Mutating a nanobody against an archaeal methyltransferase

The target was the SAM-dependent MTase TRM10-type domain-containing protein from Thermoprotei, or possibly one domain of it.

Target sequence: MNKKRGIKIIVENLEESISKWLYIEYKNLARLVGKENVLFTNIKGEYEYRCMKKITDNVFKESISSLTFKESRLIVLDPDACEPLKTTDFTGDTIVLIGGIMGDFPPKHRTRLEISSKIKNENFKEVIFRNLGSGQFPIDMAGLVALMVFNGTELEKIDIIYGLEIEVGKNNSIYLPYAYPLIEGKPAISEEEIEYLKKRIIEDEINLIINQG

Starting nanobody, numbered sequentially along the chain: QVQLVESGGGPVEAGGSLRLSCAASGRTDIALPMAWFRQAPGKEREFLSVLGGSGGPISIADSVKGRFTMSRDPAKITVYLQMNGLKPEDTAVYYCAAVTRPFFYRRDDPSEYDDWGQGTQVTVSS

This is the structural model for those sequences.
């Protein structure tokens, strides 16, 4: 096999603004799957648009609702879908759609409600919905899992941890109740995200002390 | 969001051993941070031990270090507290607790734990 197409992923941004945390996950997604293989849509703010252009040239202000890919199958990643993603779902020109929402805990099922209303079946060759098994995947981890399935690894063969803990200090931790695939035995969360979360905790503790007074 | 049920308490003679179990249900799809606390009559709840989520440390209070150990079954839905060398001062209601919300938590602070079991009585006679 001389050359393979890379996976094609569209992330439809669903947050009113792009937080630093979300931006770090978008950046890590582009790194993991290749910045040329990801499109960010619905990037409405001018500031957010300029920031996203630093990640990739594939940044669109328009929503997926305004885009047409008549020759492509669209796979919508939806935790509420009945069927898990399978290697055989990648036939012909295939695009994976991920909703760009920071994960709610407990889940609020916002992806189904906000994505389904935007999908116009006539804009695609075919639209199907798939889950990624149990657990809530962050956006970059959902993209990584989709890439692994695209490359031939069945979902049930992927090593995934559920409920990640990051030690911060003697009696202090960060608990992330999300799913993370393992790469070489390590969760695929970026070092930048870990450092961001550690800094956020320090800032929150200082603010709490000041506000208590 | 999770239900926690403690078992394994009861009367025991000083110097004896007990193994407490805490079964979780509801959110069995993730590895939750889970802790043991106890409350003696007329006293505040005391932290004993916590087993964090995946990749997290096990912490144990100095007051019981060397006598109590905590573990989790491979299915990650049950945690245990092995108590050896029991003393009358260990008489208390023993509670299991879990953290179910994201982000920062202080492992030994009972206010950080969202869900609690109903407790199991341990009574150590001299």
């Amino acid at each position: 096999m001389n050359k393979k197409r890379g996976i094609k992923i569209i992330v439809e941004n669903l947050e009113e603004s792009i937080s630093k945390w979300l931006y770090i996950e978008y950046k890590n997604l582009a790194r993991l799957v290749g910045k040329e293989n990801v499109l960010f849509t619905n990037i409405k703010g001018e500031y957010e648009y300029r920031c996203m252009k630093k990640i990739t040239d594939n940044v669109f202000k328009e929503s997926i609702s305004s885009l047409t890919f008549k020759e492509s199958r669209l796979i919508v990643l939806d935790p509420d879908a009945c069927e898990p993603l399978k290697t055989t779902d990648f036939t012909g020109d295939t695009i994976v759609l991920i909703g760009g929402i920071m994960g709610d805990f407990p889940p609020k099922h916002r992806t189904r409600l906000e994505i389904s209303s935007k999908i116009k079946n006539e804009n695609f060759k075919e639209v199907i919905f798939r889950n990624l098994g149990s657990g809530q995947f962050p956006i970059d981890m959902a993209g990584l899992v989709a890439l692994m399935v695209f490359n031939g690894t069945e979902l049930e063969k992927i090593d995934i941890i559920y409920g990640l803990e990051i030690e911060v200090g003697k009696n202090n931790s960060i608990y992330l109740p999300y799913a993370y695939p393992l790469i070489e035995g390590k969760p695929a969360i970026s070092e930048e995200e870990i450092e961001y979360l550690k800094k956020r905790i320090i800032e929150d503790e200082i603010n709490l002390i000041i506000n208590q007074g | 969001q999770v239900q926690l049920v403690e078992s394994g308490g009861g009367p025991v003679e000083a110097g004896g051993s007990l193994r407490l179990s805490c079964a979780a249900s509801g959110r069995t799809d993730i590895a939750l941070p889970m802790a043991w606390f106890r409350q003696a009559p007329g006293k505040e709840r005391e932290f004993l031990s916590v087993l964090g989520g995946s990749g997290g440390p096990i912490s144990i209070a100095d007051s019981v270090k060397g006598r109590f150990t905590m573990s989790r079954d491979p299915a990650k839905i049950t945690v245990y507290l092995q108590m050896n060398g029991l003393k009358p001062e260990d008489t208390a209601v023993y509670y299991c607790a879990a953290v179910t919300r994201p982000f920062f938590y202080r492992r030994d602070d009972p206010s950080e734990y969202d869900d609690w079991g109903q407790g199991t009585q341990v009574t150590v006679s001299s």

Nothing was measured at the bench; all structures and effects on binding are a model's predictions.

1. The first design put leucine in place of Arg107 in the nanobody's CDR3, and predicted affinity was far lower. Arginine had hydrogen-bonded to the target's Ser173 and to its backbone from Lys170 to Asn172. With leucine, no reliable complex emerged, perhaps because a hydrocarbon side chain cannot satisfy this polar site.

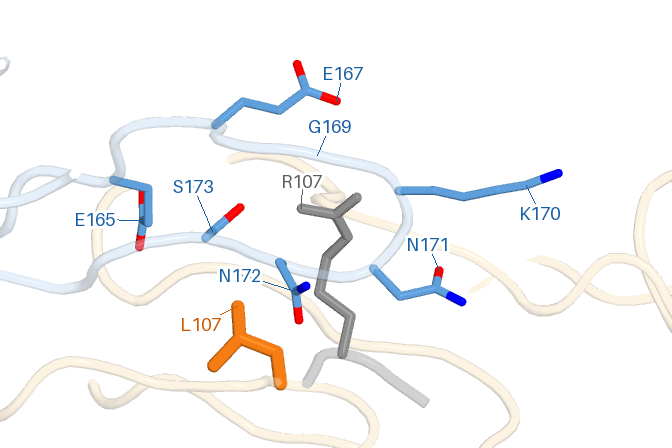
Leucine (orange) in place of Arg107 (gray), with target residues including Lys170, Asn171, Asn172 and Ser173 in blue. These views use one predicted model apiece and draw its polar contacts as dashes; a bond that most other predictions lack is treated as absent in the text.

2. Lysine in place of Arg107 outperformed the starting design in silico and became the incumbent. It kept contact with the target's Asn171 and Ser173 and traded the backbone hydrogen bonds for a salt bridge to Glu165. Nearby, the binder's Arg106 gained a salt bridge to target Glu205, while its Phe104 and Asp108 lost contacts. Set beside leucine, this suggested that the site suits a positive charge.

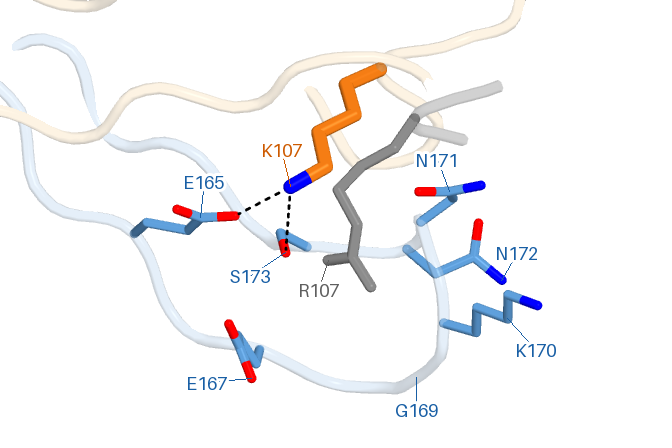
Lysine in place of Arg107, near target Glu165, Glu167, Asn171 and Ser173.

3. With glutamine in place of Arg27 in CDR1, predicted affinity was about the same as the incumbent's. Arginine had touched the target's Pro106 and Lys108, hydrogen-bonding to the proline's backbone, whereas glutamine rested against target Phe105. One peripheral contact may simply have replaced another, and the mutation was not kept.

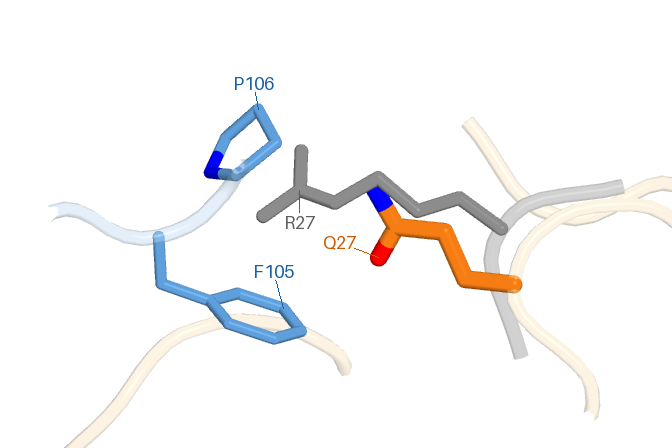
Glutamine in place of Arg27, beside target Phe105 and Pro106.

4. Tyrosine in place of Pro57 in CDR2 was predicted to weaken binding greatly. Proline had made no lasting target contact in the incumbent, yet the mutant could not be placed with confidence. Lost contacts did not explain this; proline's rigidity may have helped shape the loop.

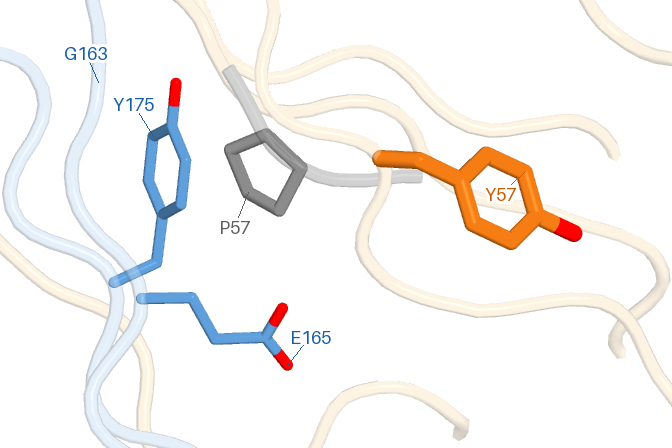
Tyrosine in place of Pro57, with target Gly163, Glu165 and Tyr175.

5. Phenylalanine in place of Arg106 in CDR3 made the modelled interaction much weaker. Arginine had formed a salt bridge with the target's Glu205, and the mutant had no dependable pose. An uncharged ring was probably a poor partner for that acidic residue.

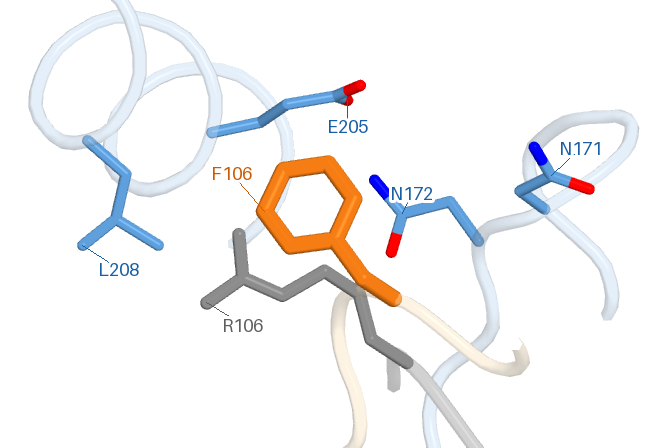
Phenylalanine in place of Arg106, near target Asn171, Asn172, Glu205 and Leu208.

6. Alanine in place of Gly53 in CDR2 left predicted affinity essentially unchanged, so glycine stayed. Its backbone had hydrogen-bonded to the target's Tyr162 and Tyr175. Alanine's backbone bonded to target Glu165 instead, and the residue leaned on Tyr175, suggesting that a methyl group could be accommodated without net benefit.

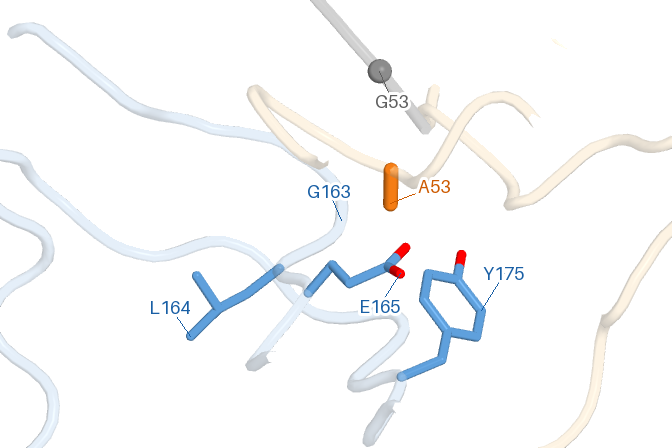
Alanine in place of Gly53, beside target Glu165 and Tyr175.

7. A design with phenylalanine in place of Gly53 underperformed the incumbent in silico by a wide margin. Where glycine had lain close against the target's Tyr162 and Tyr175, no convincing arrangement was found. The space that tolerated alanine was probably too tight for an aromatic ring.

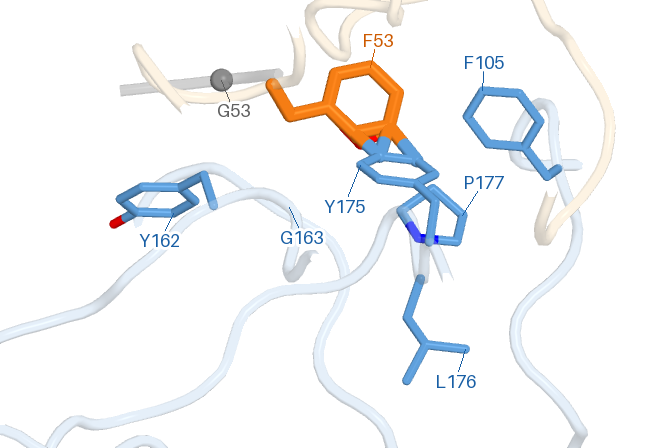
Phenylalanine in place of Gly53, among target Tyr162, Gly163, Tyr175 and Pro177.

8. Serine in place of Gly52, also in CDR2, gave much lower predicted affinity. Glycine had only grazed the target's Tyr175, while serine pressed against Glu165. Elsewhere, the binder's Phe103 reached target Leu197, but its Arg106 lost the salt bridge to target Glu205. Even a small side chain here may have shifted how the nanobody sat.

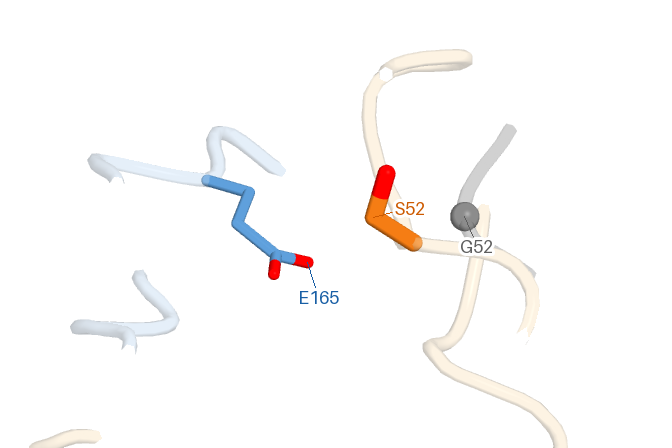
Serine in place of Gly52, next to target Glu165.

9. Phenylalanine in place of Ala31 in CDR1 performed on a par with the incumbent in silico and was not retained. The backbone hydrogen bond to the target's Tyr175 persisted, while alanine's packing against target Tyr162 and Pro177 gave way to a backbone bond with Tyr162. The position seemed to work mainly through its main chain, leaving the ring little to add.

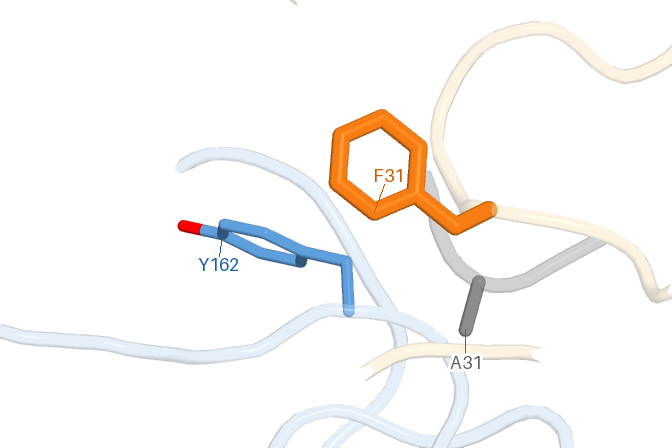
Phenylalanine in place of Ala31, beside target Tyr162.

10. With isoleucine in place of the binder's Tyr105 in CDR3, the modelled interaction got far weaker. Tyrosine had paired its backbone with the target's Ser173, nestled against Ile174 and Ile201, and hydrogen-bonded to Glu205. The mutant yielded no trustworthy complex, which suggested that hydrophobicity alone could not replace the ring and its hydroxyl.

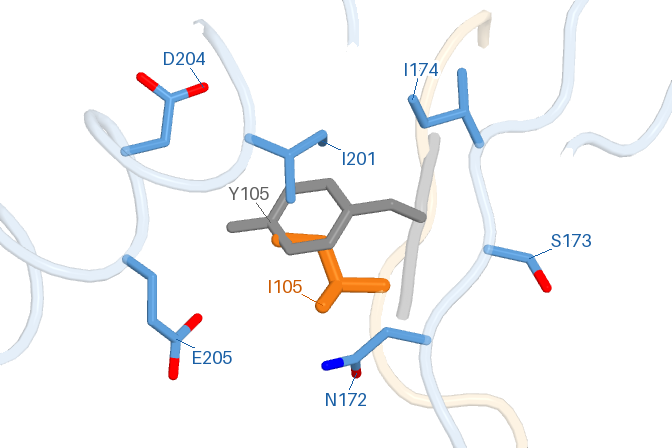
Isoleucine in place of Tyr105, with target Ser173, Ile174, Ile201 and Glu205.

11. Phenylalanine in place of Thr28 in CDR1 made no appreciable difference to predicted affinity, and threonine remained. Both residues merely brushed the target's Pro106 and Pro107, although the binder's Lys107 gained a hydrogen bond to the backbone of target Ser173. Position 28 probably lay too far out on the rim for extra bulk to matter.

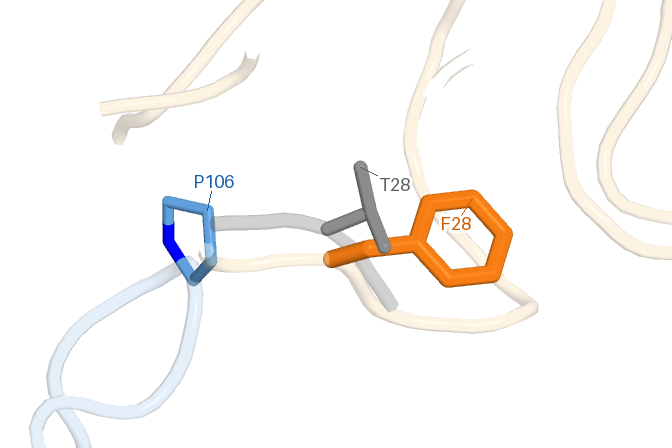
Phenylalanine in place of Thr28, near target Pro106.

12. Serine in place of the binder's Tyr105 was predicted to weaken binding sharply. No credible pose replaced the one in which tyrosine had touched the target's Ile174, Ile201 and Glu205. Serine offers a hydroxyl without reach, and isoleucine bulk without polarity, so the two results suggested a need for tyrosine's combination of features.

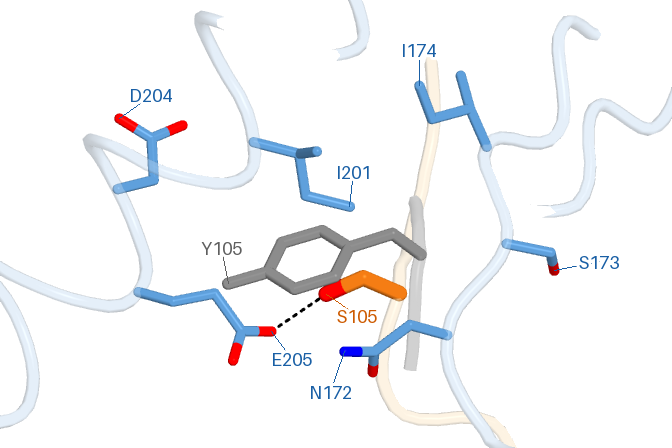
Serine in place of Tyr105, with target Ser173, Ile174, Ile201 and Glu205.

13. Tryptophan in place of Ser54 in CDR2 gave higher predicted affinity and joined Lys107 in a new incumbent. Serine had made just a backbone hydrogen bond with the target's Tyr162. Tryptophan paired its backbone with target Gly163 and Glu165 and lay against Ile161, Leu182 and Pro187. The binder's Ile30, Phe104 and Asp108 also gained contacts, while its Phe103 left target Leu176. Covering a hydrophobic patch with the broad indole ring plausibly accounted for the gain.

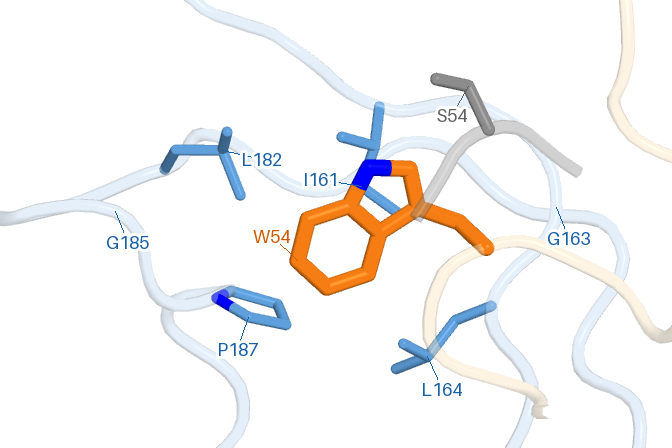
Tryptophan in place of Ser54, among target Ile161, Gly163, Leu182 and Pro187.

14. Glycine in place of Phe103 in CDR3 was predicted to strengthen binding, and this design became the incumbent. Phenylalanine's packing against the target's Ile174, Leu197, Arg200 and Ile201 disappeared, but the backbone bond to Tyr175 survived, and the binder's Pro102 gained contact with target Tyr178. The contacts alone did not readily explain the gain. Removing the side chain may have relieved crowding or let the loop settle along the target's strand.

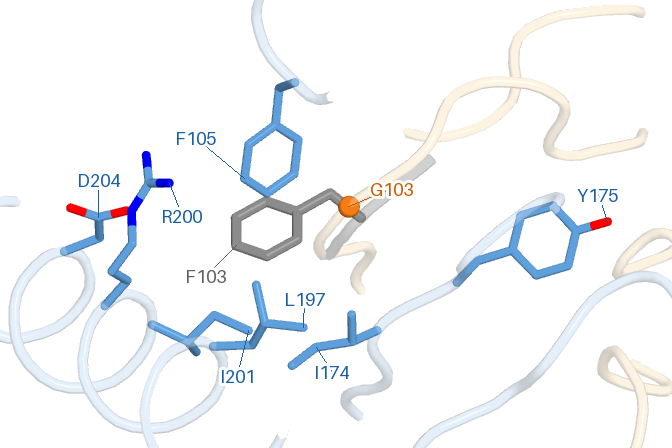
Glycine in place of Phe103, near target Ile174, Tyr175, Leu197, Arg200 and Ile201.

15. Leucine in place of Gly103 underperformed the incumbent in silico. It made the same backbone hydrogen bond to the target's Tyr175 and added no packing. Since glycine came out ahead of both phenylalanine and leucine, small size or backbone freedom appeared to matter more here than hydrophobic surface.

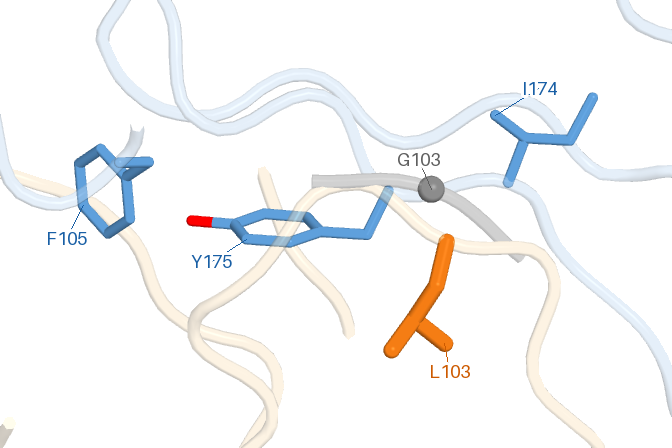
Leucine in place of Gly103, beside target Phe105, Ile174 and Tyr175.

The best overall was design 14, which carried lysine in place of Arg107, tryptophan in place of Ser54 and glycine in place of Phe103. It far outperformed the starting nanobody in silico, and its interface was modelled with confidence.

Final sequence: QVQLVESGGGPVEAGGSLRLSCAASGRTDIALPMAWFRQAPGKEREFLSVLGGWGGPISIADSVKGRFTMSRDPAKITVYLQMNGLKPEDTAVYYCAAVTRPGFYRKDDPSEYDDWGQGTQVTVSS

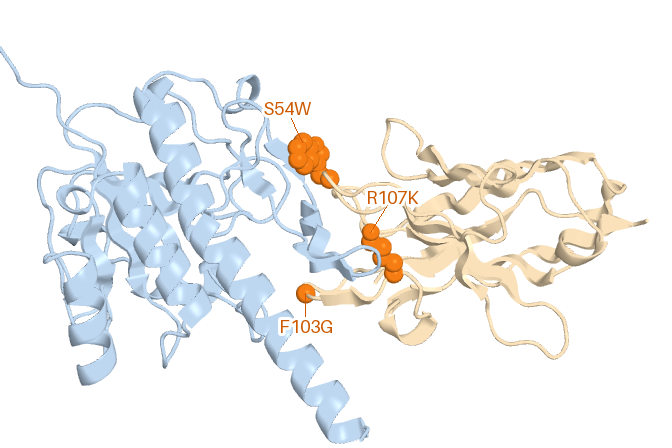
The whole final complex, with the target pale blue, the nanobody pale orange and the mutated positions as orange spheres.

The predictions favored a binder that hydrogen-bonds its backbone to the target's strands. In the final design, the binder's Ala31 paired with target Tyr162, its Trp54 with Gly163 and Glu165, its Gly103 with Tyr175, and its Tyr105 with Ser173. Around these bonds, the binder's Ile30, Leu32, Pro33 and Pro102 covered the target's Tyr162, Tyr175, Pro177 and Tyr178, and its Phe104 lay against target Asn172 and Ile201.

Among the binder's side chains, the predictions favored tryptophan at 54 for the hydrophobic patch, glycine at 103, and tyrosine at 105, which ended up against target Glu165, Ser173 and Tyr175. At 107 they favored a positive charge, preferably lysine, whose salt bridge in the final model went to target Glu167. They also supported keeping Gly52, Pro57, Arg106 and a small residue at 53. They argued against leucine at 103 or 107, an aromatic ring at 53, 57 or 106, and isoleucine or serine at 105, while the mutations tried at 27, 28 and 31 offered no predicted gain.